# Design review: a minibinder against bacterial glutaredoxin

The target is a bacterial glutaredoxin: MDVNERIKAVLAEHPIVLFMKGTPEFPMCGFSSRAAQALNESHAQFHAVNVLADPEIRAALPHYANWPTFPQLFIQGELIGGCDIVEDLKASGELARMAADVAGASHA

The starting binder is: SLPLEDQFENLVNALQGRIFEEYFRDRPGGPRRRRRVGRQLLRLYRRYEAELRTERDLRRAFRRFEREARRIAAA

Predicted structure:
Amino acid sequence: MDVNERIKAVLAEHPIVLFMKGTPEFPMCGFSSRAAQALNESHAQFHAVNVLADPEIRAALPHYANWPTFPQLFIQGELIGGCDIVEDLKASGELARMAADVAGASHA
Amino acid sequence: SLPLEDQFENLVNALQGRIFEEYFRDRPGGPRRRRRVGRQLLRLYRRYEAELRTERDLRRAFRRFEREARRIAAA
Repeated sequence: MDVNERIKAVLAEHPIVLFMKGTPEFPMCGFSSRAAQALNESHAQFHAVNVLADPEIRAALPHYANWPTFPQLFIQGELIGGCDIVEDLKASGELARMAADVAGASHA
Repeated sequence: SLPLEDQFENLVNALQGRIFEEYFRDRPGGPRRRRRVGRQLLRLYRRYEAELRTERDLRRAFRRFEREARRIAAA
């Protein structure tokens, strides 16, 4: 399967996806750790993709998203941002609201 | 000690809260401008990443990247 189709499939399957270095349990970069922590503290259910374990996705995602670095947070298939944006959204309470909105839509 | 490419990524991640993330989220122009600016910034990033040879190159590359990225984001 083409790597762009694999990215689209992950984004279609999961409402909230964090592409990160490592996993939420064992992050491999401080920026990835901070983004995962912000999601956990917002009580967001999210799917994590460890790009260190998937070199094709790691190479392709920057072009797919026009975002050069990791982590990258997607909600409903749209790039939200990297670590700093995710932390800003957490601090304002908006990250929790966005996650709750997505969870509510799933129950409908 | 991280590879030079990872050190560059970390510096750019710190910059993103000031250039990519703050400017993109607060600037008018909509998705078309964001996509255009994003492609330009990504191309710039890959150019400087490919030039890294030493830790001295890292600081020089980052300073030039920041200056050029600000021009691209302001356009």

Every structure and binding outcome described here comes from computational prediction, not from measurement.

## The helix faces and their connecting loop

The first variant makes the swap Gly38→Ala in helix 2 of the binder, where the glycine only grazes the target's Asn66. Consider this added methyl group, which tends to worsen predicted binding. The alanine sits more fully against Asn66, so a simple loss of contact does not explain the result. The starting design remains the template, meaning the best design so far, on which each new swap is made.

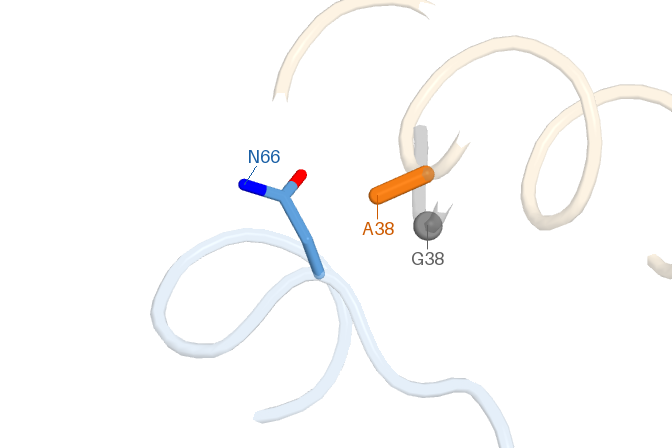
Binder swap Gly38→Ala beside the target's Asn66, with the old side chain in gray, the new one in orange and the target in blue. Only one of the repeated predictions is pictured each time, with dashes for its possible hydrogen bonds; the text goes by what most predictions agree on, which may be fewer bonds.

Asn10→Asp puts a negative charge on binder helix 1, where the asparagine rests against the target's Phe31. Owing to this swap, the modelled complex weakens greatly. The aspartate still meets Phe31, while the binder's Tyr45 leaves the target's Thr69. In this template, holding a carboxylate against an aromatic ring may cost more in lost hydration than the contact repays.

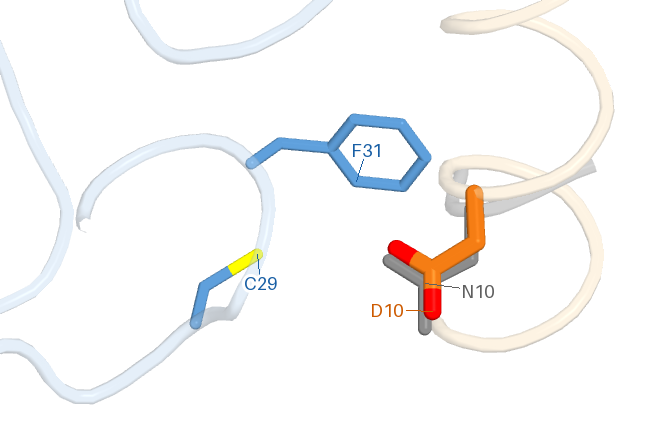
Binder swap Asn10→Asp with the target's Cys29 and Phe31.

Gly29→Asp alters a binder loop residue that has no lasting contact with the target. In simulations of the complex, this variant is predicted to bind about as favorably as the template, and it is not kept. The aspartate also stays clear of the target, but other contacts shift. The binder's Phe20 moves from the target's Trp67 to Ile85 and Asp88, binder Arg25 forms a salt bridge with Asp88, and binder Tyr45 loses the target's Thr69. These gains and losses may cancel.

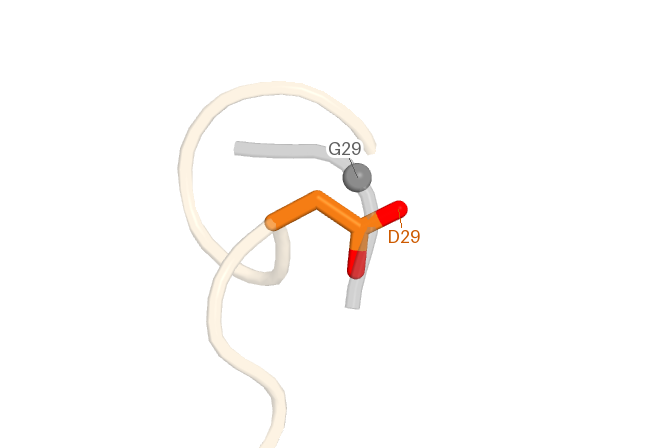
Binder swap Gly29→Asp, with the old binder laid onto the new pose and no target residue near enough to draw.

Arg25→Trp replaces another binder loop residue, one with no stable partner on the target in this template. Predicted binding, given this swap, drops. The tryptophan lies against the target's Ile80 and Ile85, and the binder's Gln16 gains a hydrogen bond to the target's Trp67. These added contacts do not account for the decline, though removing a positive charge near an acidic target helix may contribute.

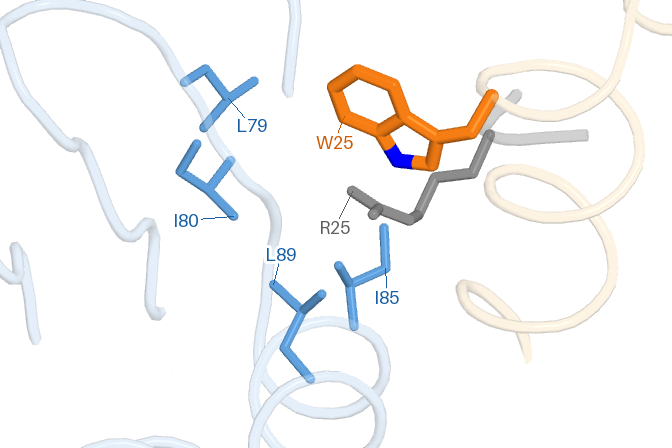
Binder swap Arg25→Trp with the target's Leu79, Ile80, Ile85 and Leu89.

## Helix 2 and the surface around the target's Trp67

Gln16→Trp/Arg35→Thr changes both binder helices. Gln16 leans on the target's Trp67 and hydrogen-bonds to Thr69, while Arg35 only brushes the target's Asn66. Judged against the template, the pair confers greatly diminished predicted binding. The new tryptophan contacts the target's Trp67 and Pro68 without the hydrogen bond, the threonine finds no partner, and binder Phe20 picks up the target's Ile85. Losing the bond to Thr69 is a plausible cause, but neither swap is tested alone.

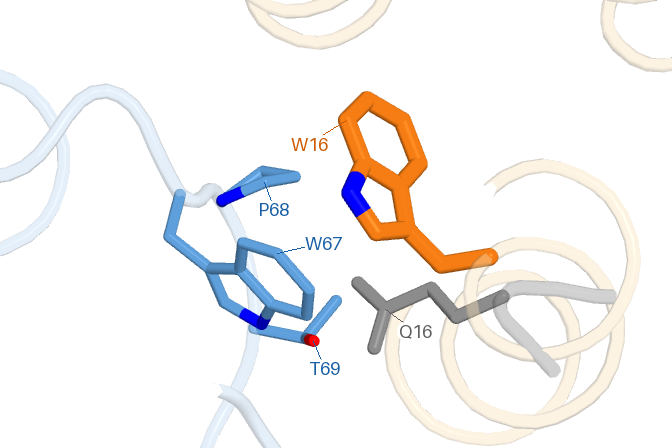
Binder swap Gln16→Trp with the target's Trp67, Pro68 and Thr69.

Arg46→Ile shortens a binder side chain on helix 2 that lightly touches the target's Ala59, Pro62 and His63. Consider this swap, which tends to worsen computed binding severely. The isoleucine keeps only a faint contact with His63, and the binder's Phe20 and Tyr45 lose the target's Trp67 and Thr69, respectively. The arginine's reach or charge may help position the helix more than its light contacts suggest.

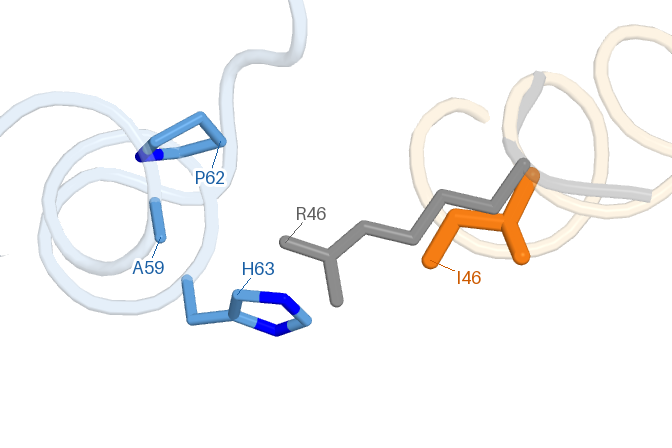
Binder swap Arg46→Ile with the target's Ala59, Pro62 and His63.

Leu11→Gln/Arg34→Leu replaces a residue on each of binder helices 1 and 2, neither in regular contact with the target. Owing to the two swaps, the modelled complex strengthens greatly, and this variant becomes the template. Gln11 stays off the target, while Leu34 settles against the target's Trp67 and Ile85. Binder Phe20 moves from Trp67 to the target's Ile85 and Asp88, binder Arg25 forms a salt bridge with Asp88, and binder Tyr45 loses the target's Thr69. Covering hydrophobic surface with leucine is a likely benefit, although this variant cannot separate the two swaps.

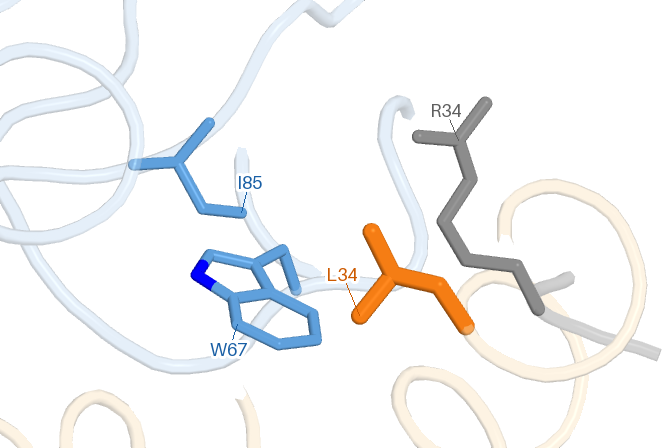
Binder swap Arg34→Leu with the target's Trp67 and Ile85, the old binder laid onto the new pose.

Leu34→Arg takes the binder's leucine away from the target's Trp67 and Ile85 while leaving Gln11 in place. In simulations, this variant is expected to bind far less favorably than the template. The arginine merely skims the target's Leu79. Binder Phe20 returns to Trp67, joined by Phe24, binder Glu21 comes close to the like-charged target Asp88, and binder Asp6 loses its salt bridge to the target's Lys21. This reversal isolates Leu34 as important, probably because a nonpolar side chain suits the patch between Trp67 and Ile85 better than a charged one.

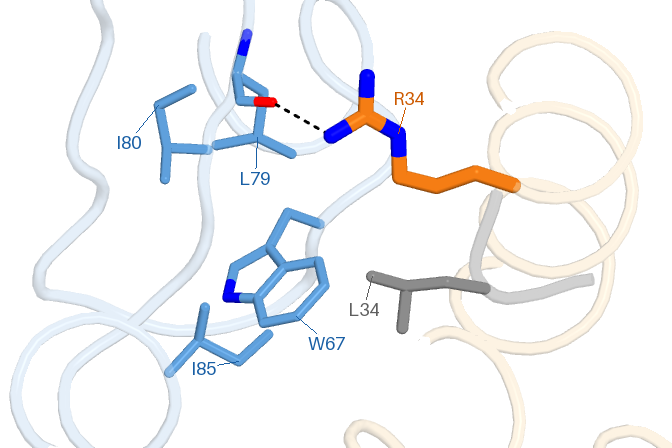
Binder swap Leu34→Arg with the target's Trp67, Leu79, Ile80 and Ile85.

## Polar side chains of the binder's loop and helix 1

Arg25→Thr removes the binder arginine that now lies against the target's Asp88 and forms a salt bridge with it. Expected binding, given this swap, drops sharply. The threonine makes no lasting contact, presumably because it has neither the length nor the charge to engage Asp88. Both replacements tried here fare worse than arginine, consistent with a preference for positive charge.

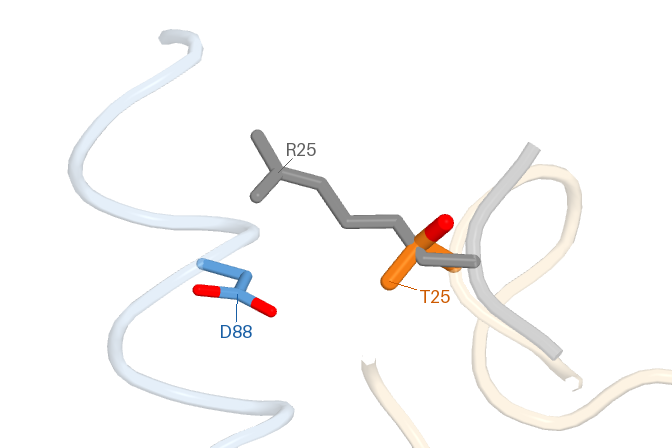
Binder swap Arg25→Thr with the target's Asp88.

Asn10→Asp is next made on the template carrying Gln11 and Leu34, where the binder's asparagine still rests on the target's Phe31. Judged against that template, it confers improved predicted binding and is carried forward. The aspartate only grazes the target's Cys29 and Phe31. Elsewhere, binder Pro31 meets the target's Ile85, and binder Arg35 contacts the target's Leu79 and hydrogen-bonds to its backbone. The same swap is strongly unfavorable in the starting design, so the altered pose may leave the carboxylate better hydrated while helix 2 draws closer.

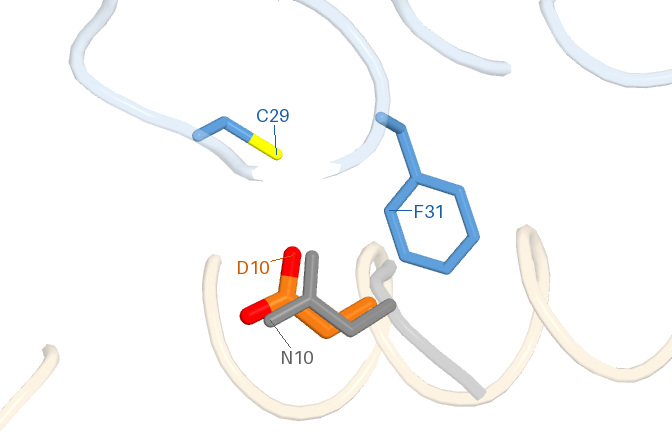
Binder swap Asn10→Asp beside the target's Cys29 and Phe31.

Glu9→Asn changes a binder residue that forms salt bridges with the target's Lys21 and Arg58, lies against Thr69 and hydrogen-bonds to the backbone of Phe70. Consider this shorter, neutral side chain, which tends to make predicted binding much worse. It keeps Thr69 and hydrogen-bonds to Lys21, but both salt bridges and the backbone bond disappear. Binder Asp10 takes over from Asp6 in pairing with Lys21, and binder Asn13 loses its hydrogen bond to Thr69. The glutamate appears to organize a whole polar network.

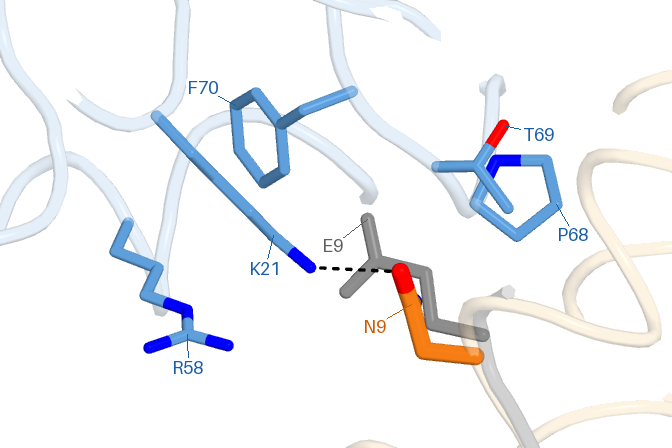
Binder swap Glu9→Asn with the target's Lys21, Arg58, Pro68, Thr69 and Phe70.

Asn13→Met/Phe20→Tyr alters two residues of binder helix 1. Asn13 touches the target's Phe31 and Thr69 and hydrogen-bonds to Thr69 and the Phe70 backbone, while Phe20 lies on the target's Ile85 and Asp88. Owing to the pair, the computed complex weakens greatly. Methionine keeps the packing but neither hydrogen bond, and tyrosine adds contact with the target's Asp84 and a hydrogen bond to Asp88. The binder's Asp6, Pro31 and Arg35 each lose an interaction too. The missing Asn13 bonds are a likely cause, though the tyrosine's share is unknown.

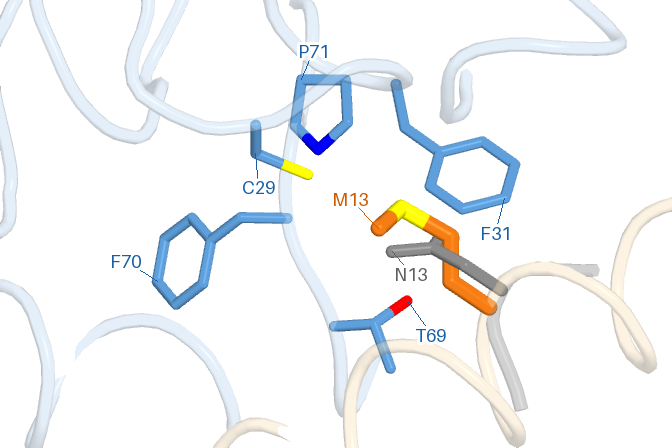
Binder swap Asn13→Met with the target's Cys29, Phe31, Thr69, Phe70 and Pro71.

## The target's stretch from Pro62 to Phe70

Leu42→Tyr enlarges a residue of binder helix 2 that sits against the target's Pro62 and Pro68. In simulations, this variant is predicted to bind less favorably than the template. The tyrosine keeps both prolines, adds the target's His63 and Asn66, and hydrogen-bonds to the His63 backbone. The binder's Arg35 and Tyr45 also gain contacts, but its Gln16 and Leu34 lose the target's Trp67, and its Phe20 loses the target's Ile85. The larger ring may win local contacts by displacing more useful ones.

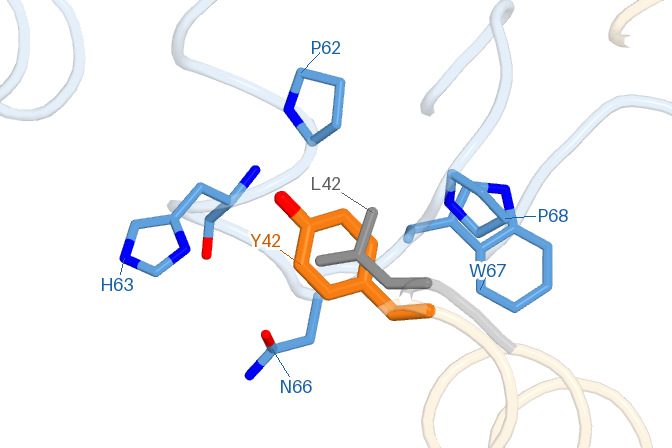
Binder swap Leu42→Tyr with the target's Pro62, His63, Asn66, Trp67 and Pro68.

Glu9→Ile puts a branched hydrocarbon in place of the binder glutamate that engages the target's Lys21, Arg58, Thr69 and Phe70 backbone. Modelled binding, given this swap, drops steeply. The isoleucine rests on the target's Pro68 and Thr69 with no polar bonds. Once again binder Asp6 loses its salt bridge to Lys21, and binder Asn13 its hydrogen bond to Thr69. Neither a neutral amide nor nonpolar packing seems able to stand in for the carboxylate.

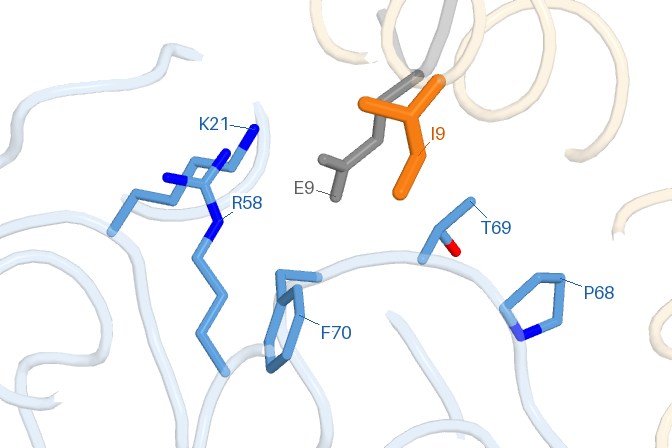
Binder swap Glu9→Ile with the target's Lys21, Arg58, Pro68, Thr69 and Phe70.

Asn13→Asp keeps the shape of the binder residue that touches the target's Phe31 and hydrogen-bonds to Thr69 and the Phe70 backbone. Judged against the template, it confers greatly diminished predicted binding. The aspartate retains the packing but loses both hydrogen bonds. The binder's Ala14 and Gln16 gain contacts, while its Pro31 and Arg35 lose the target's Ile85 and Ile80, respectively. Like methionine, aspartate has no side-chain hydrogen-bond donor, which suggests that this site needs the amide.

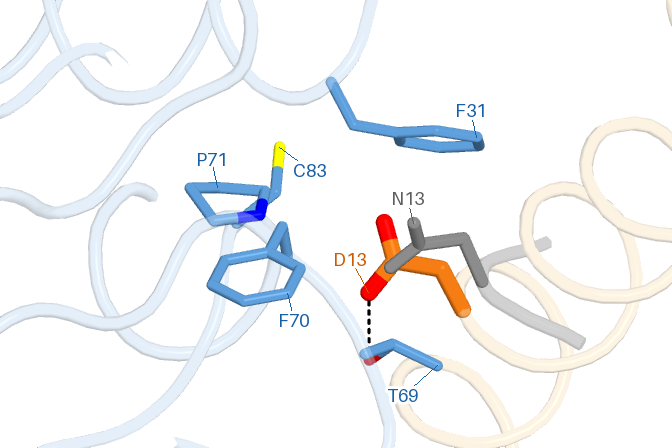
Binder swap Asn13→Asp with the target's Phe31, Thr69, Phe70, Pro71 and Cys83.

Gly38→Ala is now made on the template carrying Asp10, Gln11 and Leu34, where the binder's glycine lightly touches the target's Asn66 and Trp67. Consider the swap in this setting, where it tends to improve predicted binding, so it joins the template. Ala38 and binder Arg35 both meet Trp67, and binder Tyr45 regains the target's Thr69, although Arg35 and binder Phe20 give up some other contacts. In the starting design the methyl meets polar Asn66, and an aromatic partner probably suits it better.

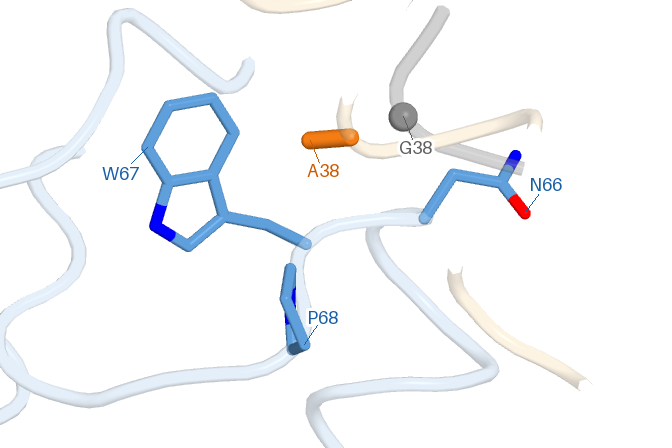
Binder swap Gly38→Ala with the target's Asn66, Trp67 and Pro68.

Arg39→Lys exchanges one positive side chain for another where binder helix 2 lies against the target's Asn66. With this swap, the modelled complex holds about as well as before, and the template is unchanged. Lysine makes the same contact, suggesting that arginine's guanidinium group is not specifically needed here.

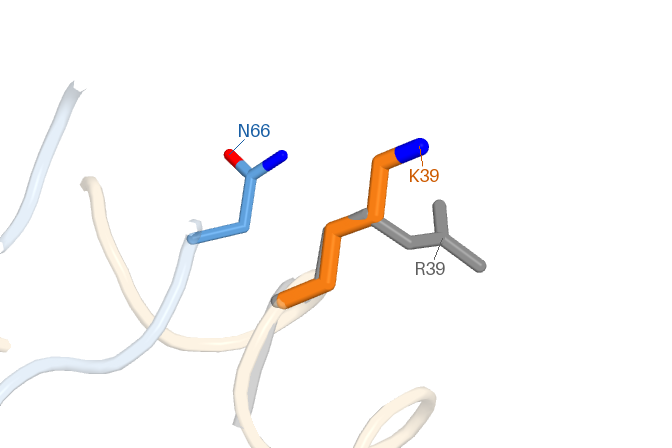
Binder swap Arg39→Lys with the target's Asn66.

## The whole interface

The best design carries Asn10→Asp/Leu11→Gln/Arg34→Leu/Gly38→Ala. It is predicted to bind far better than the starting design, and its interface is modelled with confidence.

Its sequence is: SLPLEDQFEDQVNALQGRIFEEYFRDRPGGPRRLRRVARQLLRLYRRYEAELRTERDLRRAFRRFEREARRIAAA

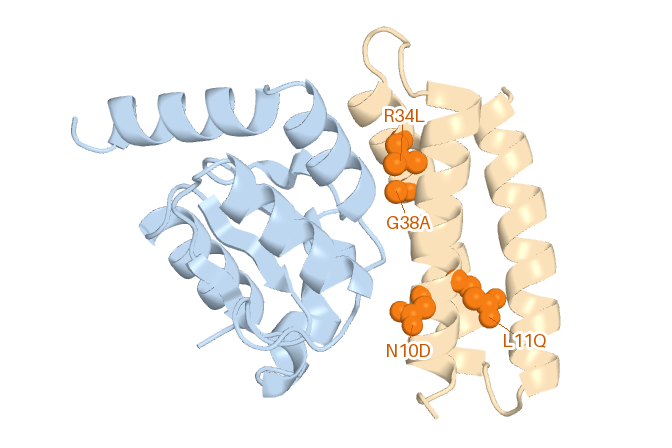
The whole final complex, with the target in pale blue, the binder in pale orange and the side chains that differ from the start as orange spheres.

## What this glutaredoxin wants from a binder

On binder helix 1, the predictions favor precise polar chemistry. Glu9 supplies a carboxylate for the target's Lys21, Arg58 and Phe70 backbone, with binder Asp6 sharing the two basic partners. Binder Asn13 supplies an amide for the target's Thr69 and Phe70 backbone. Binder Gln16 also bonds to Thr69, although its value is not isolated.

On binder helix 2, they favor modest nonpolar side chains: Leu34 against the target's Trp67 and Ile85, Ala38 against Trp67, and Leu42 against the target's Pro62 and Pro68. They also favor keeping the binder's Arg25, which can pair with the target's Asp88 but lacks a stable contact in the final model, and its Arg46, which there hydrogen-bonds to the target's Ala59 backbone. Binder position 39 accepts arginine or lysine.

The predictions argue against neutralizing binder position 9, removing the amide at 13, restoring arginine at 34, or placing large aromatic rings at 25 or 42, even when these add contacts. The binder's Asp10 and Ala38 are favored only in the later templates containing Gln11 and Leu34, so a rejected swap is worth revisiting once the surrounding contacts change.